# Side-chain changes in a minibinder against a SnoaL-like polyketide cyclase

The starting design is a 69-residue minibinder that lays its β-strands against a SnoaL-like polyketide cyclase, covering a helical surface and a neighboring strand. All structures are models of the target–binder complex, and the binding outcomes are predicted from them rather than measured.

Target sequence: MHEDIGSLVRRFYEQLWNNWDDSAVEHTLASDFSFRGSLGQQTTGRSGWRAYRDHIRRGSSDFHNQIITLVTDGDQAAARLLYSGTHTGPLLDFPPTGRRFSYSGAAFFTAAAGLLTDAWVLGDLHDLRRQLAMNNSQ

Starting design: LKFTVVPESPEQGFSYIEVEPEEENVWAVFVFVGENLAQYEVEASSAKEAEEKALKAAKEYVEALRAAQ

Predicted starting complex, target first:
């Protein structure tokens, strides 16, 4: 019996993302994990996802993923996310301002053999870019 | 251990590169150009050789992005 995809998705956000906890990677993500992040970049493998996560961390050292809604069906899941953080480094080519931001996103997941094999994330980049641009003009 | 390569000058065109060992003599290379990302595997027997190959990959990626404009 495989771990429930809802549990995998919660560990993905709570441990791998929000706690920056690499110790959970091998029992959460498949070795060939396919990922598209909220900013639109695509990666392959555990190390590719980690490079993306760390890229986000460079732009916002306290970046946080909040699950607002999680729906599961078998080996598929969908989530509505609220992302937030402090703009502490370069993000979407905006220099850091130290100001906070928040934006919405949606994510779709697939699991197999008790591991996440795919995550496809679409972020509300129009909203994020407007916030970052406004903060930089002030 | 993994390491970051930053450009020596703005005309190199990339934001930074992450270089990470994956297995013996195999390194993952992640070239960031703003929010553009290219992912590579390189063979290198040392971190210095991996860095040299990562810089070469970054140059080619920057050139490809510029040509696509």
């Amino acid at each position: 019996m495989h771990e429930d995809i809802g549990s995998l998705v919660r560990r993905f956000y709570e441990q791998l993302w929000n706690n920056w906890d690499d110790s959970a990677v091998e029992h959460t993500l498949a070795s060939d994990f396919s990922f598209r992040g909220s900013l639109g970049q695509q990666t392959t493998g555990r190390s590719g996802w980690r490079a993306y996560r760390d890229h986000i961390r460079r732009g916002s050292s306290d970046f946080h993923n909040q699950i607002i809604t999680l729906v599961t069906d078998g080996d598929q899941a969908a989530a509505r996310l609220l992302y937030s953080g402090t703009h502490t480094g370069p993000l979407l080519d905006f220099p850091p301002t130290g100001r906070r931001f928040s934006y919405s996103g949606a994510a779709f997941f697939t699991a197999a053999a008790g591991l996440l094999t795919d995550a496809w994330v679409l972020g509300d980049l129009h909203d994020l870019r407007r916030q970052l641009a406004m903060n930089n003009s002030q | 251990l993994k390491f970051t390569v930053v450009p020596e000058s703005p005309e190199q065109g990339f934001s930074y590169i992450e270089v990470e060992p994956e297995e013996e003599n195999v390194w993952a290379v992640f070239v960031f150009v703003g929010e553009n990302l290219a992912q590579y595997e390189v063979e290198a027997s040392s971190a210095k050789e991996a860095e040299e190959k990562a810089l070469k990959a970054a140059k080619e990626y920057v050139e490809a992005l510029r040509a696509a404009q």

On the helical surface, binder F30 rests against target S47, G48 and A51, and binder F32 against target H55. Binder Y16 lies along target H55 and R58, hydrogen bonding to the histidine. Binder K2, E18 and E20 form salt bridges with target D54, R58 and R50, respectively, while binder T4 and E22 hydrogen bond to target R58 and S47.

Along the target strand, binder L37 contacts target Q41, and binder Q39 hydrogen bonds to the backbone of target T44. From a loop, binder E35 reaches target Q41, H55 and L92. Below, residues belong to the binder unless identified as the target's.

## F32Y

Our calculations indicate that F32Y strongly disfavors complex formation. F32, on the third strand, sits against target H55, and the tyrosine variant has no reliable placement on the target. Tyrosine adds only a hydroxyl, so the site may lack either room or a hydrogen-bonding partner for it.

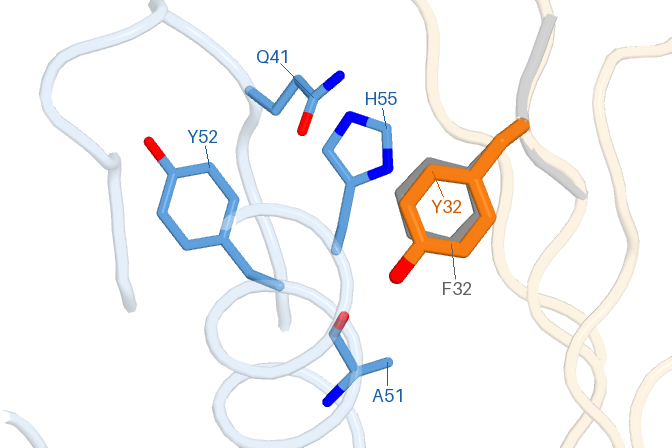
F32Y laid onto the earlier design's pose, with the old side chain in gray, the new one in orange and target Q41, A51, Y52 and H55 in blue. In every panel, a dashed line is a polar contact in that particular model; the text counts only contacts that most of the models share.

## Y16H

Carrying Y16H, the binder is predicted to bind far less well than the starting design. Y16, on the second strand, offers target H55 and R58 a broad aromatic surface. The smaller histidine may reproduce this poorly, although the modeled complex is too uncertain to assign its contacts.

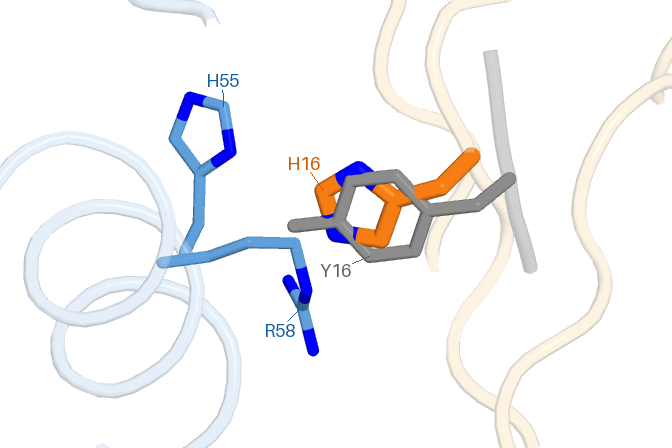
Y16H beside target H55 and R58.

## E18Y

Introduced into the starting design, E18Y is about neutral for predicted binding. This second-strand position trades its salt bridge with target R58 for contact with target A51. K2 also loses its salt bridge to target D54, and E22 its hydrogen bond to target S47. Gains and losses plausibly cancel, and the starting design is retained.

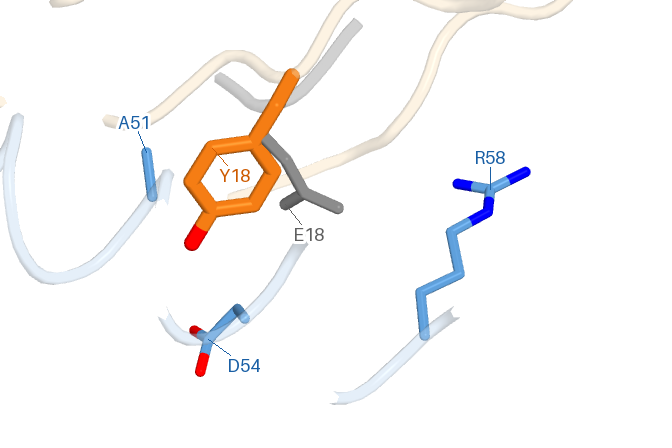
E18Y with target A51, D54 and R58.

## V6E

The calculations indicate that V6E favors complex formation. The loop valine has no steady contact with the target, whereas glutamate forms a salt bridge with target R58. E18 gives up its own bridge to that arginine, suggesting that position 6 is the better place to supply the negative charge. V6E is carried forward in the best design so far.

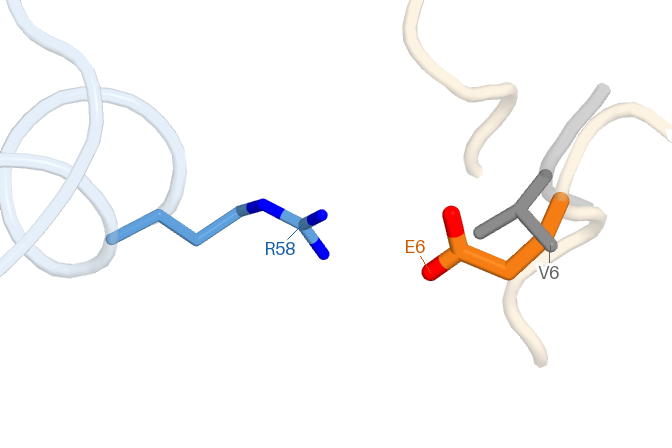
V6E and target R58.

## L37S

With L37S, predicted binding is greatly impaired relative to the best design so far. L37, on the fourth strand, lies against target Q41 and hydrogen bonds to it through the backbone. The serine variant finds no dependable pose. Serine retains the same backbone groups, so the loss of leucine's nonpolar bulk is the likelier cause.

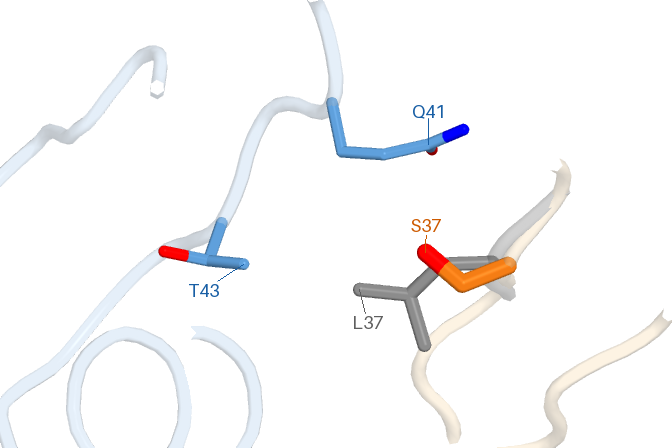
L37S laid onto the earlier design's pose, near target Q41 and T43.

## Y16D

In this binder, Y16D is a setback for predicted binding. Aspartate keeps a hydrogen bond to target H55 and adds a salt bridge to target R58, but the ring's contact with both disappears. Elsewhere, gains such as a hydrogen bond from S15 to target D93 accompany a looser hold by E35 on target Q41 and L92. Charge pairing appears not to make up for the aromatic surface.

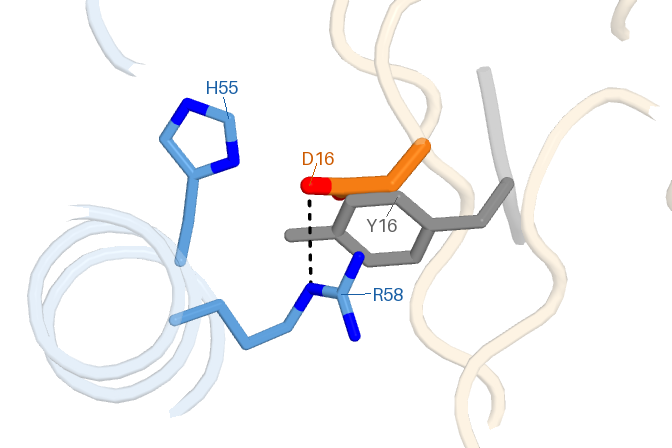
Y16D alongside target H55 and R58.

## F32N

Our calculations show F32N strongly disfavoring the complex. In the best design so far, F32 touches target A51 as well as H55, while the asparagine variant cannot be placed with confidence. A small polar amide probably covers this patch poorly.

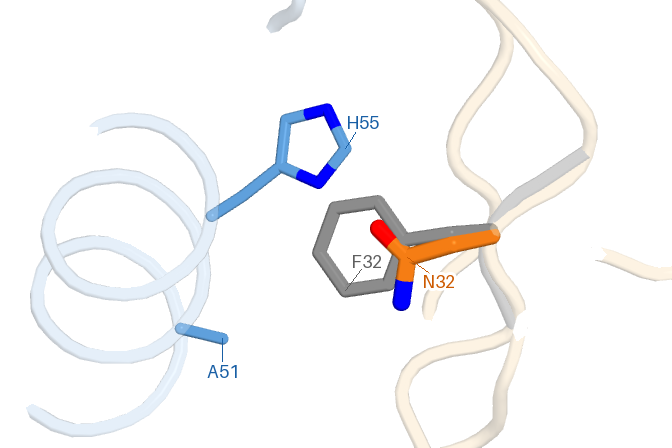
F32N laid onto the earlier design's pose, with target A51 and H55.

## F30W

Carrying F30W, the binder is severely impaired in predicted binding. F30, on the third strand, faces target S47, G48 and A51, small residues that leave the helix backbone close to the surface. The variant has no trustworthy pose, but the larger indole may be too bulky to let the sheet approach.

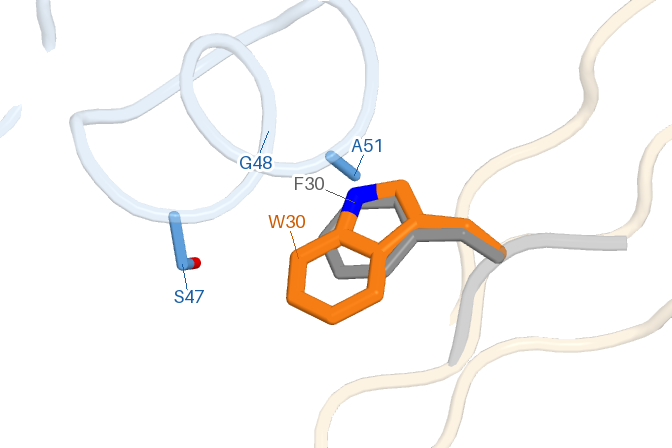
F30W opposite target S47, G48 and A51.

## F32S

F32S is a large setback for computed binding. Serine removes the ring that meets target A51 and H55, and no well-defined complex emerges. As with asparagine, a small polar group seems unable to stand in for the phenyl ring.

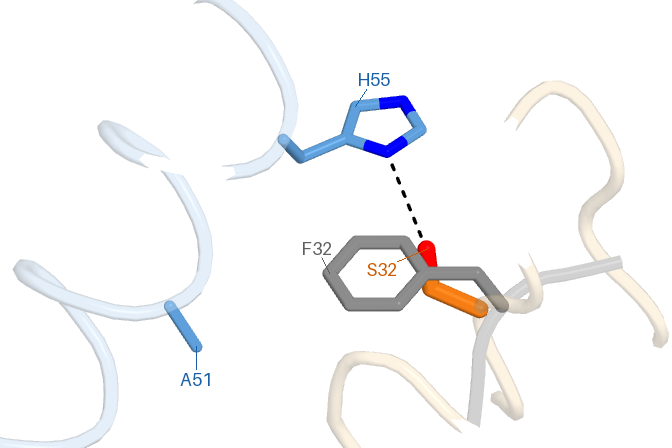
F32S near target A51 and H55.

## Q39T

The calculations indicate that Q39T strongly disfavors complex formation. Q39 reaches from the fourth strand to hydrogen bond with the backbone of target T44. The shorter, branched threonine may not span that distance, though its placement is too uncertain to confirm this. The V6E design remains the best so far.

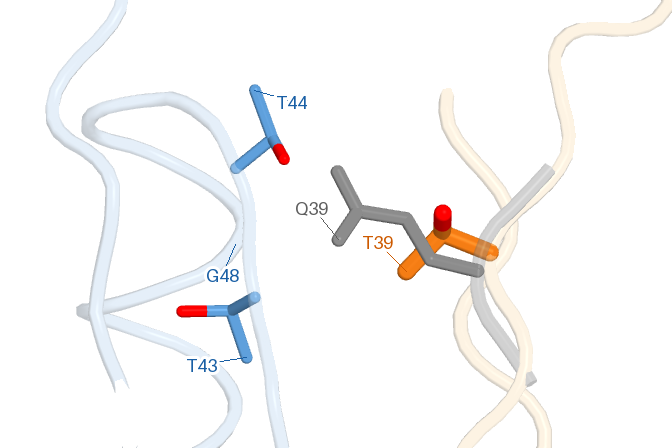
Q39T with target T43, T44 and G48.

## E18Y

Carrying E18Y alongside V6E, the binder is greatly improved in predicted binding. In this background E18 only grazes target R58, whereas tyrosine lies against target A51 and D54 and hydrogen bonds to the aspartate. E20 gains contact with target S47 as E22 loses its hydrogen bond there.

The same change is neutral in the starting design, where it costs the salt bridge to target R58. With E6 supplying that bridge, position 18 can presumably take a ring at little cost. V6E + E18Y becomes the best design so far.

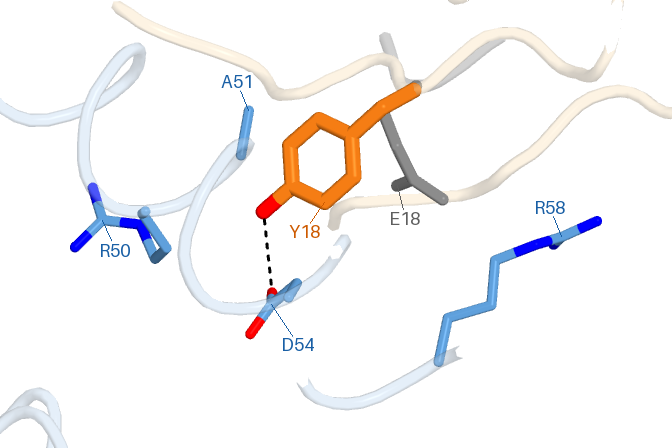
E18Y among target R50, A51, D54 and R58.

## K2Y

Introduced into this design, K2Y sets predicted binding back. K2 forms a salt bridge with target D54, which tyrosine scarcely reaches, and Y18 also loses its hydrogen bond to that residue. The lysine's charge pairing appears to be worth its proximity to the positive target R53.

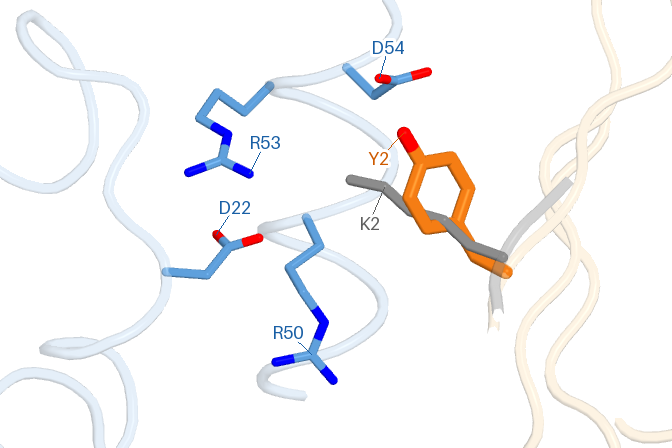
K2Y with target D22, R50, R53 and D54.

## Y16H

Our calculations indicate that Y16H disfavors complex formation when added to V6E + E18Y. Histidine still lies against target H55 and R58, but the hydrogen bond moves from the former to the latter, and Y18 loses its bond to target D54. The penalty is smaller than in the starting design, perhaps because the rest of the interface now holds the pose.

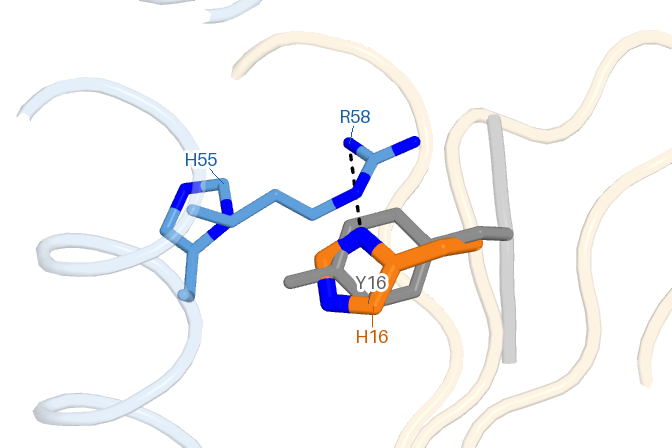
Y16H next to target H55 and R58.

## L37Q

With L37Q, the binder falls far below the best design so far in predicted binding. Leucine rests against target Q41, and the glutamine variant has no reliable position on the target. Glutamine is similar in size, so together with L37S this suggests that the site needs nonpolar character.

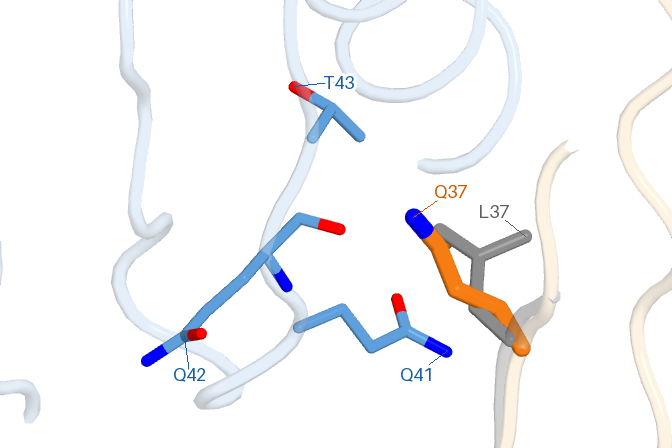
L37Q laid onto the earlier design's pose, beside target Q41, Q42 and T43.

## F30M

F30M is essentially neutral for predicted binding. Methionine covers target S47, G48 and A51 just as phenylalanine does. E20 and E22 gain hydrogen bonds to target S47, while Y18 loses its bond to target D54. An aromatic ring seems unnecessary here, but the change is not kept.

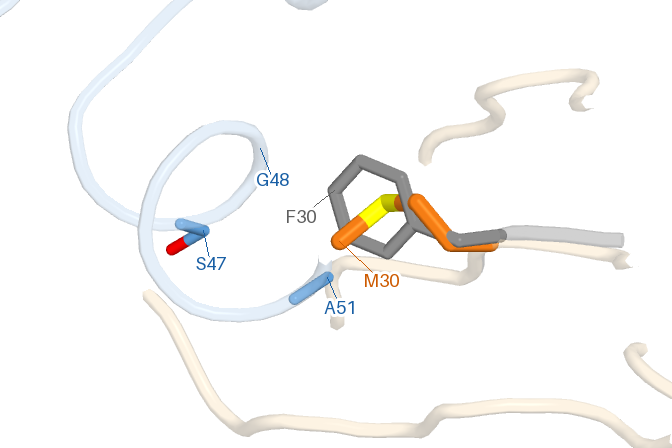
F30M facing target S47, G48 and A51.

## F32I

By our calculations, F32I strongly disfavors the complex. Phenylalanine here contacts target Q41 and H55, while isoleucine only brushes the histidine, and Y18 loses its hydrogen bond to target D54. Hydrophobicity alone appears insufficient at position 32, which probably needs the reach and flat face of a phenyl ring.

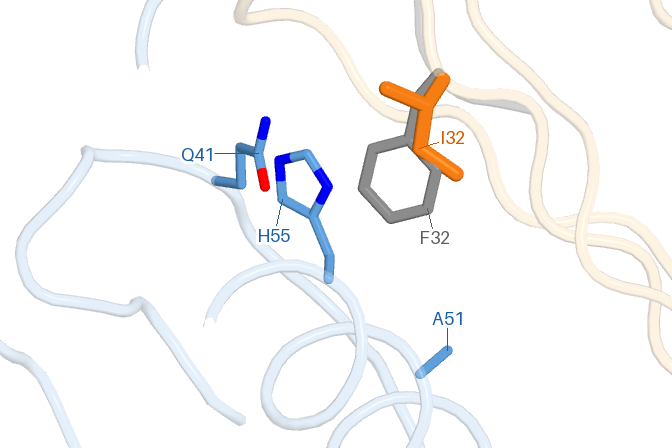
F32I with target Q41, A51 and H55.

## S15A

Carrying S15A, the binder is predicted to be greatly impaired in binding. Neither residue at this second-strand position touches the target steadily, so direct contacts do not explain the result. The effect may be indirect: Y18 replaces Y16 as a hydrogen-bonding partner of target H55, Y16 meets target P90, and E35 no longer rests against target L92.

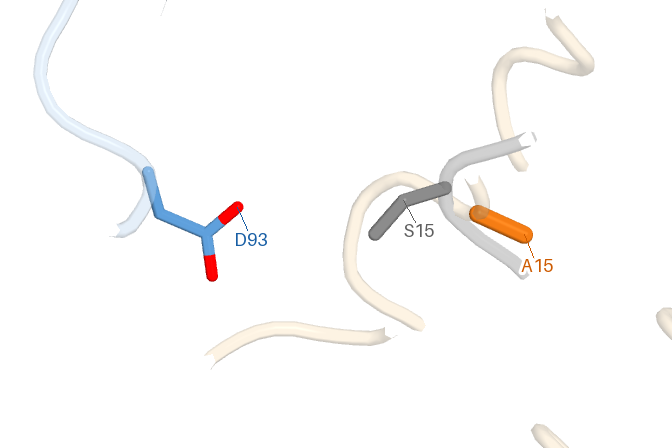
S15A and target D93.

## F30V

Introduced into V6E + E18Y, F30V improves predicted binding. Valine keeps contact with target A51 but leaves target S47 and G48. F32 now meets target A51, and E35 gains hydrogen bonds to target H55 and the backbone of target L92. E35 loses a salt bridge to target R129, and Y18 its hydrogen bond to target D54.

A compact side chain suited to β-strands may let its neighbors settle against the helix, consistent with methionine being neutral and tryptophan strongly disfavored. F30V is kept.

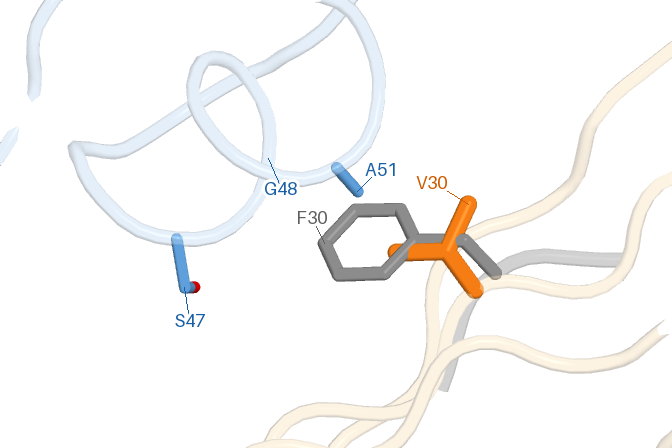
F30V beside target S47, G48 and A51.

## The final design and the target's preferences

The best design overall is V6E + E18Y + F30V. Its interface is modeled with confidence, and it is predicted to bind far better than the starting design.

Final design: LKFTVEPESPEQGFSYIYVEPEEENVWAVVVFVGENLAQYEVEASSAKEAEEKALKAAKEYVEALRAAQ

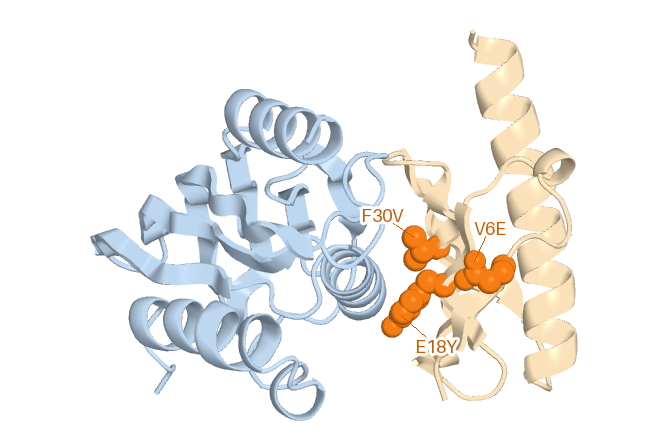
The whole final complex, with the target in pale blue, the binder in pale orange and the side chains that differ from the start as orange spheres.

The predictions favor an aromatic cover for the target's helical surface: Y16 against target H55 and R58, Y18 against target A51 and D54, and F32 against target A51 and H55. The ring of Y18 seems to matter more than its hydrogen bond, which the final design lacks. Position 30 does best with a compact nonpolar residue such as valine. Along the target strand, the models prefer leucine at 37 and a glutamine at 39 that reaches the backbone of target T44.

Around this center, they favor complementary charges, with K2 near target D22 and D54 and E6 paired with target R58. Tyrosine at 18 helps only once E6 is present. E20, E22 and E35 add polar contacts, although no change tests them directly.

The predictions argue against replacing F32, even with tyrosine or isoleucine, and against tryptophan at 30, polar residues at 37, shorter side chains at 16 or 39, and tyrosine at 2. They also favor keeping serine at 15, despite its lack of a steady contact with the target.